# Redesigning an antibody against holo-[acyl-carrier-protein] synthase

Our target is holo-[acyl-carrier-protein] synthase from Spiroplasma: MIKNVGIDIIQNKRIKLSTAFIQKVLSPAEIKQYATFFDKNAQRQFLAGRWAAKEALVKALESKLILNQVTICLKDDNNLHAEGLSLEQNELVHVSISHEREYSVGFAIFSTF

Our starting antibody Fv, numbered sequentially along each chain, is: VH: QVQLVQSGAEVAKPGTSVKLSCKASGYTSTNYIMQWVKQRPGQGLEWIGTIRPNKGYIGYAQKFQGKATLTADKSSKTVYMHLSSLASEDSAVYYCAREVINSEDIMEYWGQGTSVTVSS VL: DIVMTQSHLSMSTSLGDPVSITCKASQDVIFQVAWYQQKPGQSPRRLIYSAKKRDIGVPDRFTGSGAGTDFTFTISSVQAEDLAVYYCQQDFYSPYTFGGGTKLEIK

Backbone model:
């Protein structure tokens, strides 16, 4: 049963690549991915996407998150998975990220079974 | 199980080029990076560059711009490094290393190294 | 480019003693430093990543610490098999530079 949804949109070019902001938003594993893009526009897009998805998670869960303790990973099933959340056994979260040239959108579904 | 197998030793004349390969065996996702590292005899490790084949992102150290070119063939799970205008300072062992970045726990694998000898 | 400086080219120690190897980055790399061990005739092996996270299968005697620009790699009790060259690498800003290496020797 879907309990809530969250969505957020962030303009990529508004992202500032400061160490303080990167460290606040991204987990250690995500910072590793961020660094491998080798292009600042791609780094802004990655950071914007992860930020948007985590803000979408905050809305869907209706609870505070420490953003850099949540890791959003692309797994071998080609789906994004959120790790580092404290969920009950009957709780599920789904996340998705989409990009345009200028924007990144994060989407989250919170459900129970 | 992922294994990295690098191409065999190369002996080349100055001014020529060589293409080294690094192939992952077994099933692997496309969400990995491959870094290339140079080590001259008795010397330290030197980062050449890194390629992310799925996204096509490539980064090089400045001293290897124009010297090294990284490419990937996703269908064969092989990453290549082309070294151009070979000189004596290019004689080294070249390592590839693969890093899986789809988890909180980051796993890294190294190839056995490829020796390149540039001799007149 | 970020310069990674290992101040000692070599260090001598006795079996069972602790040893610490330092690495200084020329600018803030947060905690994006890895430590590599290279034994004679072998490929490098990553021991530590993200300054303090031990790679899978790495013994507890190997630890890392630090953030920003100052990083330390420690072997709490040196074993005979720890004879190697140790390198730091930052992987936050391209190019991902290595330190010059520190050779660990046993007295």
């Amino acid at each position: 049963m879907i309990k809530n949804v969250g969505i957020d949109i962030i303009q990529n070019k508004r992202i500032k690549l400061s160490t303080a902001f990167i460290q606040k938003v991204l987990s250690p594993a995500e910072i590793k991915q961020y660094a491998t893009f080798f292009d600042k526009n791609a780094q802004r897009q990655f950071l914007a996407g992860r930020w948007a998805a985590k803000e979408a998670l905050v809305k869907a869960l209706e609870s505070k998150l420490i953003l850099n303790q949540v890791t959003i990973c692309l797994k071998d099933d080609n789906n994004l998975h959120a790790e580092g959340l404290s969920l009950e056994q009957n709780e599920l979260v789904h996340v998705s990220i989409s990009h345009e040239r200028e924007y990144s959108v994060g989407f989250a579904i919170f459900s129970t079974f | 199980q992922v294994q990295l197998v690098q191409s065999g030793a190369e002996v080349a004349k100055p001014g020529t080029s060589v293409k080294l390969s690094c192939k992952a065996s077994g099933y692997t996702s496309t969400n990995y990076i491959m870094q290339w590292v140079k080590q001259r005899p008795g010397q330290g490790l030197e980062w050449i560059g890194t390629i992310r084949p799925n996204k096509g992102y490539i980064g090089y150290a400045q001293k290897f711009q124009g010297k090294a070119t990284l490419t990937a063939d996703k269908s064969s799970k092989t990453v290549y490094m082309h070294l151009s205008s070979l000189a004596s300072e290019d004689s080294a062992v070249y390592y590839c290393a693969r890093e899986v970045i789809n988890s909180e726990d980051i796993m890294e694998y190294w190839g056995q190294g490829t020796s390149v000898t540039v001799s007149s | 480019d970020i310069v990674m400086t290992q101040s000692h080219l070599s260090m001598s120690t006795s079996l069972g003693d602790p040893v610490s190897i330092t690495c200084k980055a020329s600018q803030d790399v947060i905690f994006q430093v890895a430590w590599y061990q290279q034994k004679p005739g072998q490929s490098p092996r990553r021991l530590i990543y993200s300054a303090k996270k031990r790679d899978i299968g790495v013994p507890d005697r190997f630890t890392g610490s630090g953030a920003g620009t100052d990083f330390t790699f420690t072997i709490s009790s040196v074993q005979a098999e720890d004879l190697a060259v140790y390198y730091c690498q930052q992987d936050f800003y391209s190019p991902y530079t290595f330190g010059g290496g520190t050779k660990l020797e046993i007295k």

Every structure and binding verdict here comes from prediction, with nothing measured.

## Round 1

We begin with heavy-chain Asn102 to Ser and light-chain Gln32 to Met. The variant is predicted to bind about as well as the starting design, which remains our template, the best so far.

Ser102, in CDR-H3, loses a backbone hydrogen bond to target Lys75. Met32, in CDR-L1, keeps target Ile31 and also reaches Lys32. Gains and losses may simply cancel.

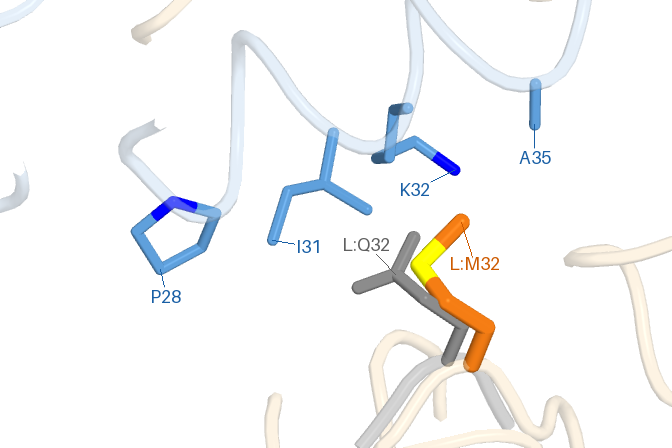
Light-chain Gln32 to Met near target Ile31 and Lys32, with the old side chain gray, the new orange and the target blue. Each close-up shows one of several predicted models, with close polar atoms joined by dashes; the description keeps to bonds found in a majority of the models.

## Round 2

With heavy-chain Ile58 to Arg and light-chain Ser94 to Asp, the target is engaged far worse in the model.

Ile58 grazes target Phe38 and Ser94 rests against it. Charges may be unwelcome beside that ring, but the variant has no reliable pose to inspect.

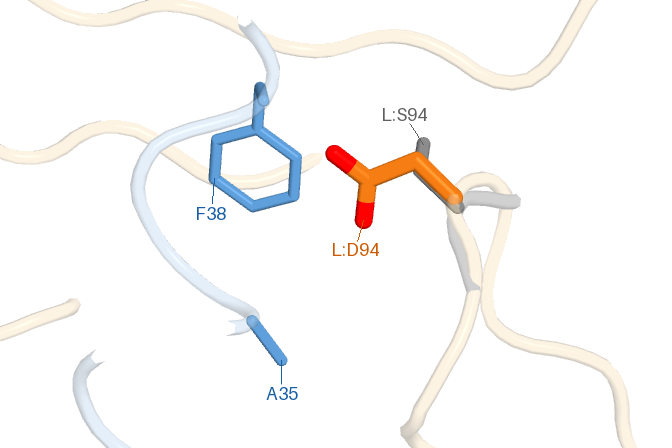
Light-chain Ser94 to Asp, overlaid on the template's pose, near target Ala35 and Phe38.

## Round 3

Given heavy-chain Tyr57 to Ala and Ser103 to Ile, we would expect essentially unaltered binding, so the template stays.

In CDR-H2, Ala57 keeps target Phe37 and trades Ala42 for Phe38. Position 103 goes from glancing contacts to nothing steady. Apparently the tyrosine ring is dispensable here.

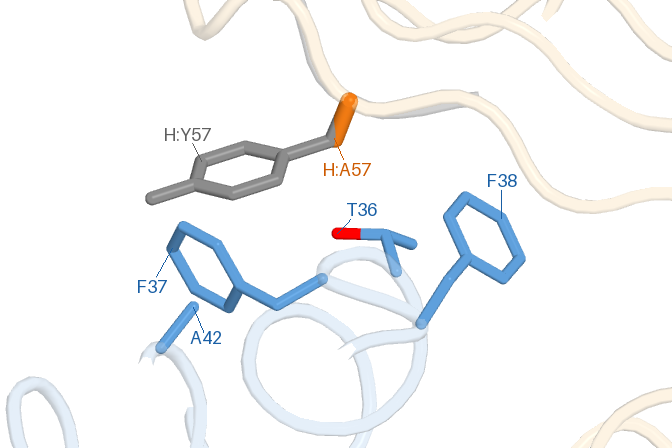
Heavy-chain Tyr57 to Ala near target Phe37, Phe38 and Ala42.

## Round 4

Next come heavy-chain Ser103 to Thr and light-chain Phe92 to Tyr. This looks like a far worse binder in the prediction, with no dependable pose.

Phe92, in CDR-L3, nestles among target Thr19, Ile22, Ile31 and Tyr34. Since position 103 has just accepted isoleucine, I suspect the added hydroxyl in this largely hydrophobic patch.

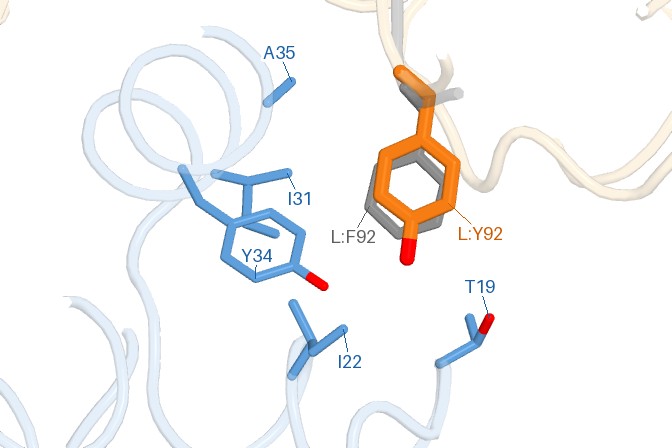
Light-chain Phe92 to Tyr near target Thr19, Ile22, Ile31 and Tyr34.

## Round 5

With heavy-chain Thr50 to Tyr and Ile101 to Thr, modelled engagement is much poorer, and the pose becomes uncertain.

Thr50 touches target Phe38, where tyrosine may not fit. Ile101 lies against target Gln33, where threonine offers less hydrocarbon. Either could be responsible.

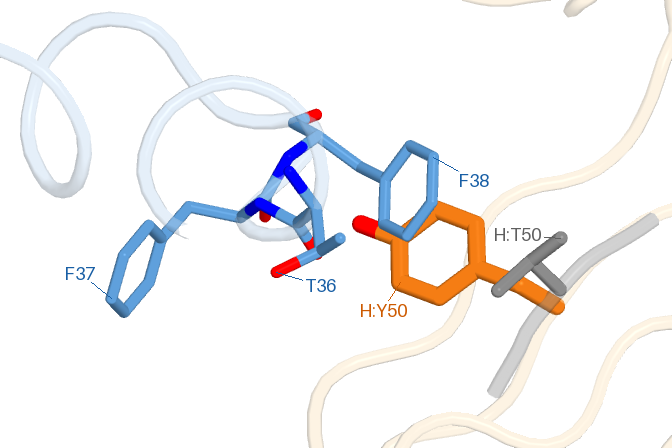
Heavy-chain Tyr replacing Thr50, overlaid on the template's pose, near target Thr36, Phe37 and Phe38.

## Round 6

Given heavy-chain Tyr27 to Phe and Ile106 to Val, the model expects sharply diminished binding and finds no convincing pose.

We remove a hydroxyl from a residue brushing target Asp76, and a carbon from one leaning on target Lys32. Those contacts hardly explain so large a drop.

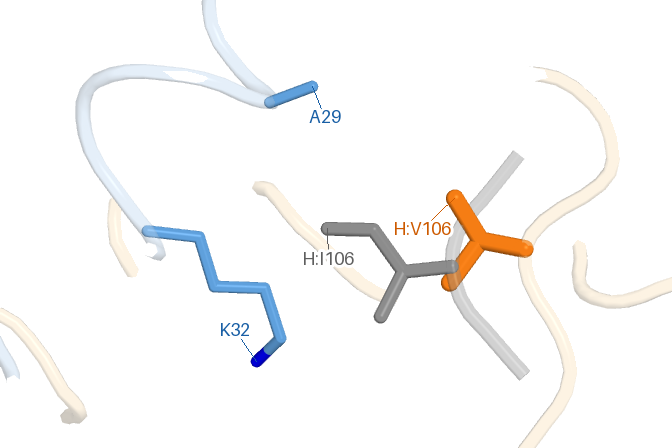
Heavy-chain Ile106 to Val near target Ala29 and Lys32.

## Round 7

Now take heavy-chain Tyr57 to Val and Glu99 to Asp. We get a far worse predicted binder, without a trustworthy pose.

Position 57, beside target Phe37, has already tolerated alanine. That points toward Glu99, in CDR-H3: aspartate keeps the charge but may be too short for its salt bridge to target Lys32.

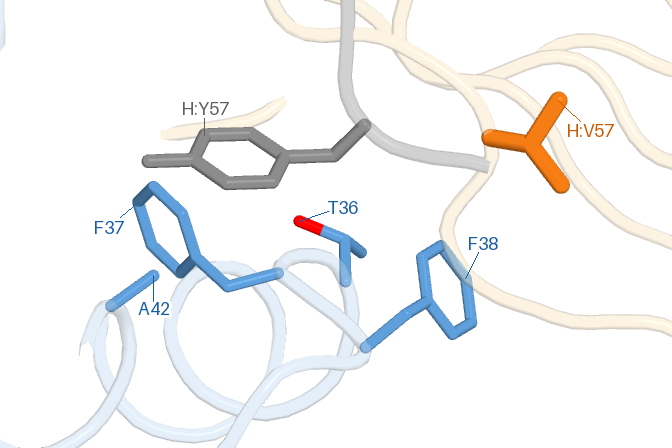
Heavy-chain Tyr57 to Val, overlaid on the template's pose, near target Phe37 and Ala42.

## Round 8

With heavy-chain Thr50 to Asp and Glu104 to Asp, computed engagement falls steeply, leaving no settled pose.

Asp50 would put a charge against target Phe38. Shortening Glu104 could cost its contact with target Thr71, while keeping a negative charge near target Glu83. We cannot separate these effects.

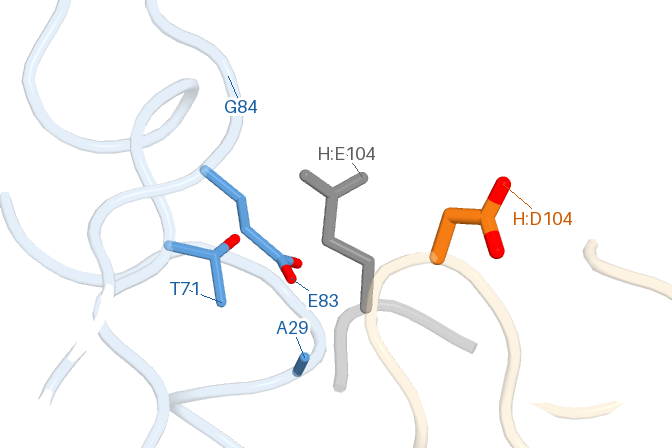
Heavy-chain Glu104 to Asp, overlaid on the template's pose, near target Thr71 and Glu83.

## Round 9

Given light-chain Ser94 to Leu and Tyr96 to Ala, expected binding is about the same, and we keep the template.

Ala96 gives up tyrosine's backbone hydrogen bonds to target Ala35 and Thr36, and its packing on Phe38. But Leu94 covers both Thr36 and Phe38, so one CDR-L3 residue may be compensating for the other.

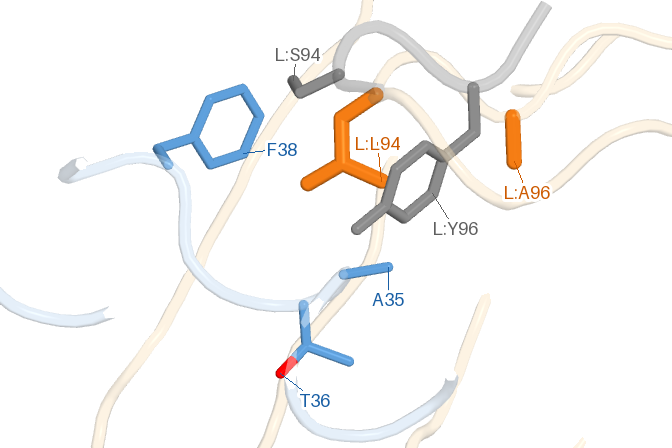
Light-chain Ser94 to Leu and Tyr96 to Ala near target Ala35, Thr36 and Phe38.

## Round 10

The light-chain Asp91 to Tyr and Ser94 to Gly variant looks like a much worse binder to the model, which cannot place it confidently.

Asp91 supplies the other salt bridge to target Lys32, and tyrosine cannot replace that charge. Glycine also removes a side chain from target Phe38, so both may contribute.

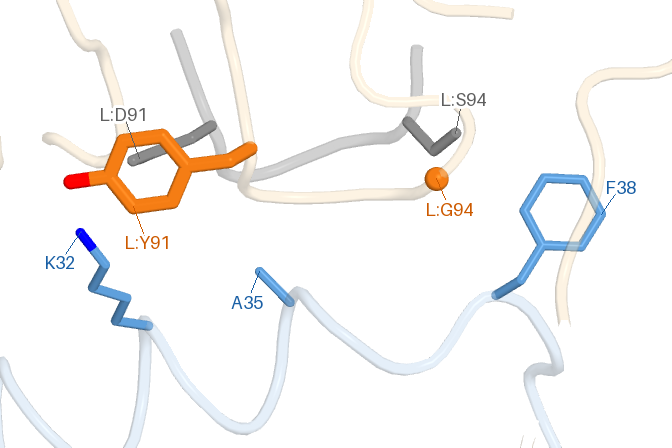
Light-chain Asp91 to Tyr and Ser94 to Gly near target Lys32, Ala35 and Phe38.

## Round 11

With heavy-chain Gly59 to Leu and light-chain Ile30 to Leu, predicted engagement is far worse, and the pose is unresolved.

Gly59 just skims target Phe38, perhaps with no room for a side chain. Ile30 sits against target Thr19 and Gln23, where different branching might spoil the fit.

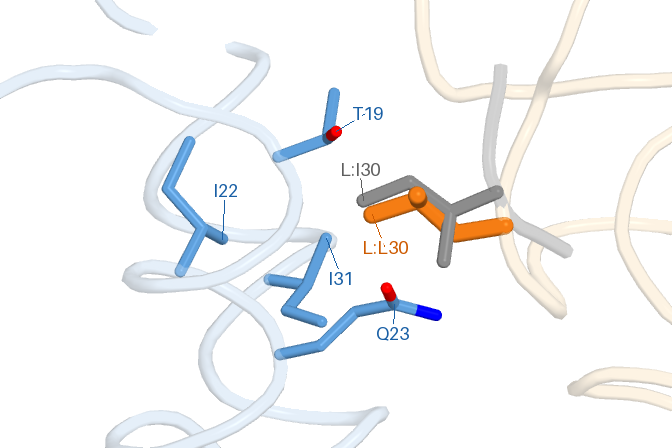
Light-chain Ile30 to Leu near target Thr19, Ile22, Gln23 and Ile31.

## Round 12

Given heavy-chain Lys55 to Tyr and Ile101 to Leu, the model expects greatly improved binding. Both mutations enter the template.

Lys55, in CDR-H2, has no lasting contact. Tyrosine meets target Phe37 and Phe38 and hydrogen-bonds to the Phe38 backbone, a natural match for an aromatic patch. Leu101 keeps target Gln33 and adds Lys32. The pair shares the credit.

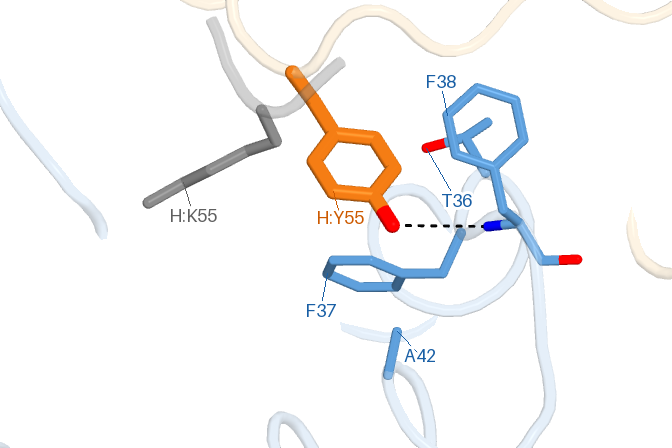
Heavy-chain Lys55 to Tyr near target Phe37 and Phe38.

## Round 13

Next, heavy-chain Ser29 to Arg and Ile33 to Asp, both in CDR-H1. The variant is predicted to bind far worse than our new template, with no credible pose.

Ser29 hydrogen-bonds to target Asp76, and Ile33 lies along target Lys32. Both new charges look complementary, but arginine may be too bulky, and aspartate sacrifices hydrophobic packing.

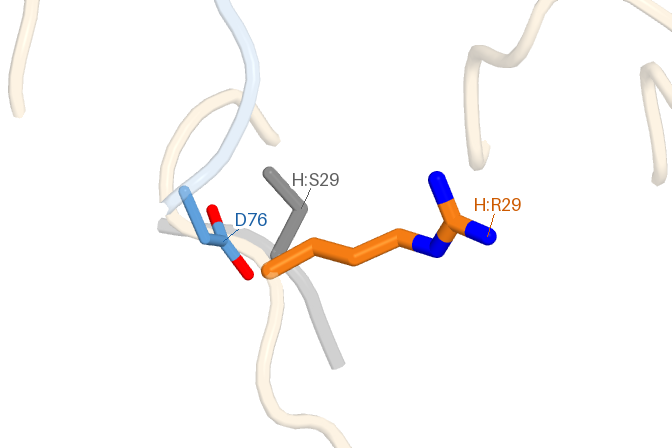
Heavy-chain Ser29 to Arg, overlaid on the template's pose, near target Asp76.

## Round 14

With heavy-chain Tyr55 to Arg and Leu101 to Arg, the target is engaged much worse in the model, and no clear pose emerges.

We remove the ring beside target Phe37 and Phe38, and put a positive charge near target Lys32. Repulsion from that lysine is one plausible cause.

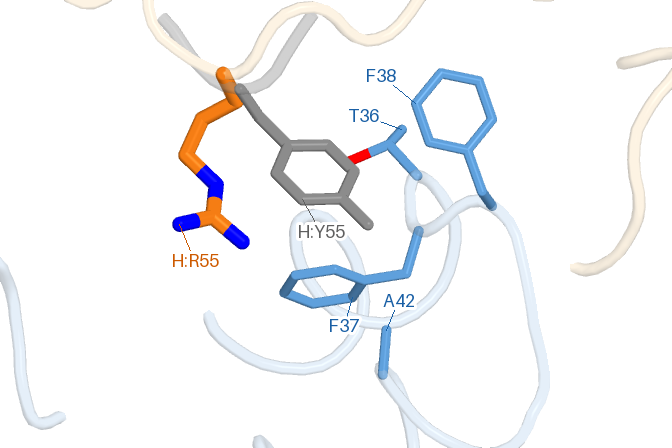
Heavy-chain Tyr55 to Arg, overlaid on the template's pose, near target Phe37 and Phe38.

## Round 15

Given heavy-chain Arg52 to Ile and, again, Tyr55 to Arg, expected binding barely changes. The template stays.

Ile52 touches target Thr36 but loses arginine's hydrogen bonds to Gln33 and Thr36. Arg55 now hydrogen-bonds to Thr36 and leans on Phe37, seemingly taking over part of that job. So Arg55 can be tolerated. The previous drop may reflect Arg101, or having arginines at both 52 and 55.

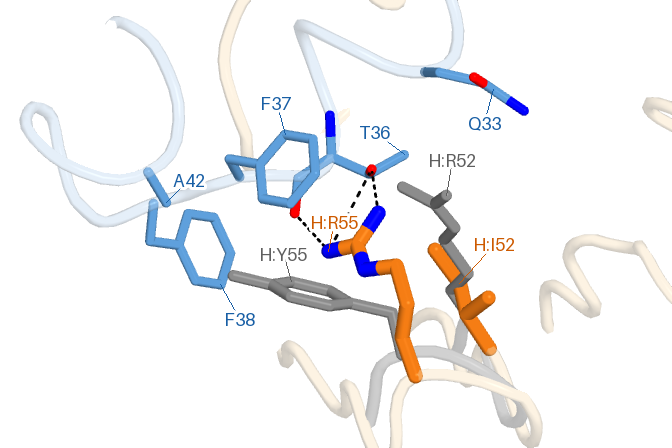
Heavy-chain Tyr55 to Arg and Arg52 to Ile near target Gln33, Thr36 and Phe37.

## Round 16

The heavy-chain Tyr55 to Lys and Ser103 to Arg variant looks like a far worse binder in the prediction.

Back at lysine, position 55 lets go of target Phe37 and Phe38. Arg103 loses the hydrogen bond that serine makes to target Glu83 in this template, and only grazes Ala29. Both losses may count.

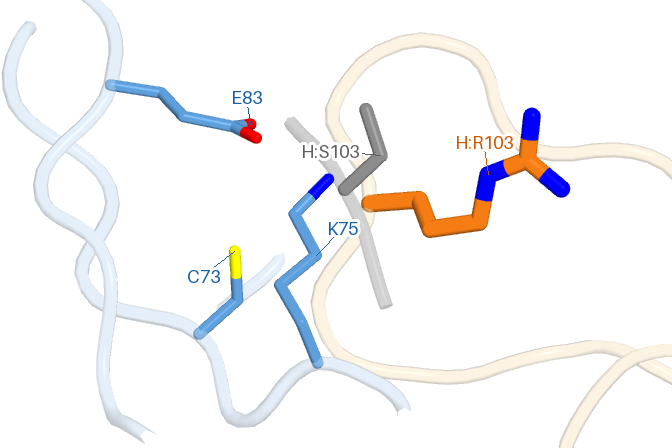
Heavy-chain Ser103 to Arg near target Cys73, Lys75 and Glu83.

## Round 17

With heavy-chain Glu99 to Trp and light-chain Gln32 to Val, modelled engagement is worse.

Trp99 still touches target Lys32, but the salt bridge is gone, and Val32 scarcely reaches target Ile31. As with aspartate earlier, position 99 seems to need glutamate's charge and length together.

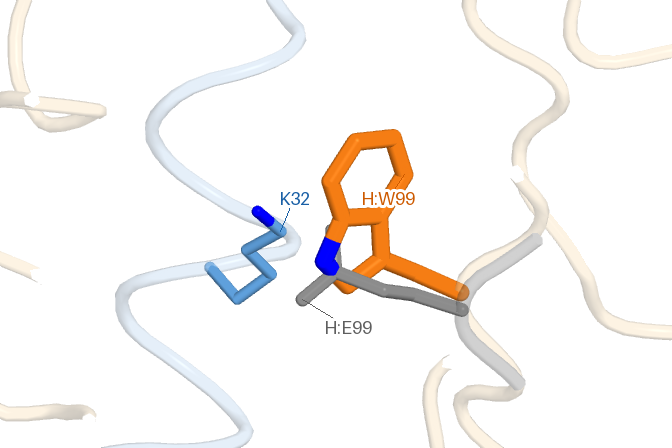
Heavy-chain Glu99 to Trp near target Lys32.

## Round 18

Given heavy-chain Asn54 to Arg and light-chain Tyr96 to Trp, the model expects improved binding, and we carry both forward.

Asn54 has no stable contact, whereas arginine reaches target Leu74 and hydrogen-bonds to Asn78. Trp96 trades a hydrogen bond to the target's Ala35 backbone for broad packing across Lys32, Ala35, Thr36 and Phe38. That added coverage probably outweighs the losses, including heavy-chain Tyr55's contact with Phe37.

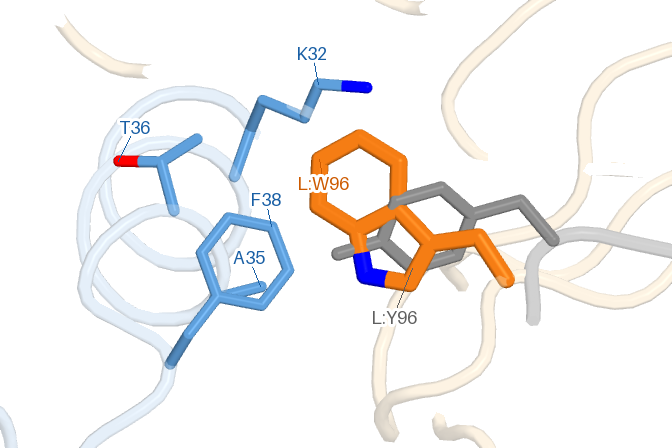
Light-chain Tyr96 to Trp near target Lys32, Ala35, Thr36 and Phe38.

## What this target wants

Our best design carries heavy-chain Arg54, Tyr55 and Leu101 and light-chain Trp96, and is predicted to bind far better than the start: VH: QVQLVQSGAEVAKPGTSVKLSCKASGYTSTNYIMQWVKQRPGQGLEWIGTIRPRYGYIGYAQKFQGKATLTADKSSKTVYMHLSSLASEDSAVYYCAREVLNSEDIMEYWGQGTSVTVSS VL: DIVMTQSHLSMSTSLGDPVSITCKASQDVIFQVAWYQQKPGQSPRRLIYSAKKRDIGVPDRFTGSGAGTDFTFTISSVQAEDLAVYYCQQDFYSPWTFGGGTKLEIK

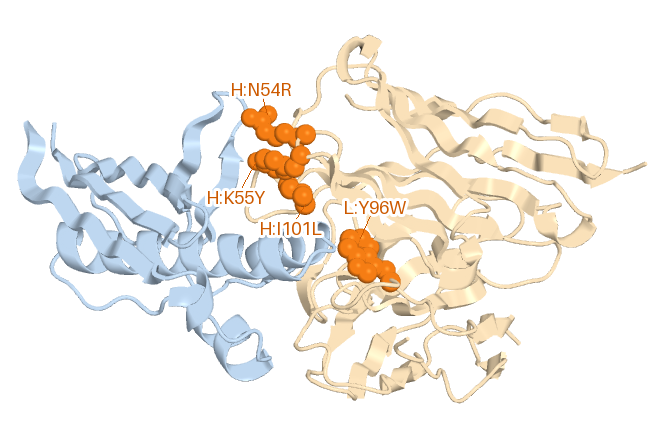
The final complex, with the target pale blue, the binder pale orange and the changed side chains as orange spheres.

The predictions favor two acids around target Lys32, heavy-chain Glu99 and light-chain Asp91, with heavy-chain Ile106 packed alongside. They favor hydrophobic cover for target Thr19, Ile22 and Ile31 from light-chain Ile30 and Phe92. Around target Phe38, they favor uncharged neighbors: light-chain Trp96, heavy-chain Trp47 and a compact heavy-chain Thr50.

At the edges, the model favors hydrogen-bonding side chains, with heavy-chain Arg52 reaching target Thr36, Arg54 reaching Asn78, and Tyr27 and Ser29 reaching Asp76. Heavy-chain Tyr55 and Leu101 arrive with a large predicted gain, yet neither shows a steady contact in the final model, so their roles remain uncertain.

The predictions argue against disturbing the Lys32 salt bridges, crowding Phe38 from the heavy chain, or placing charges against that ring. Even conservative swaps deserve caution. And because every mutation comes paired with another, each lesson about a single position remains an inference.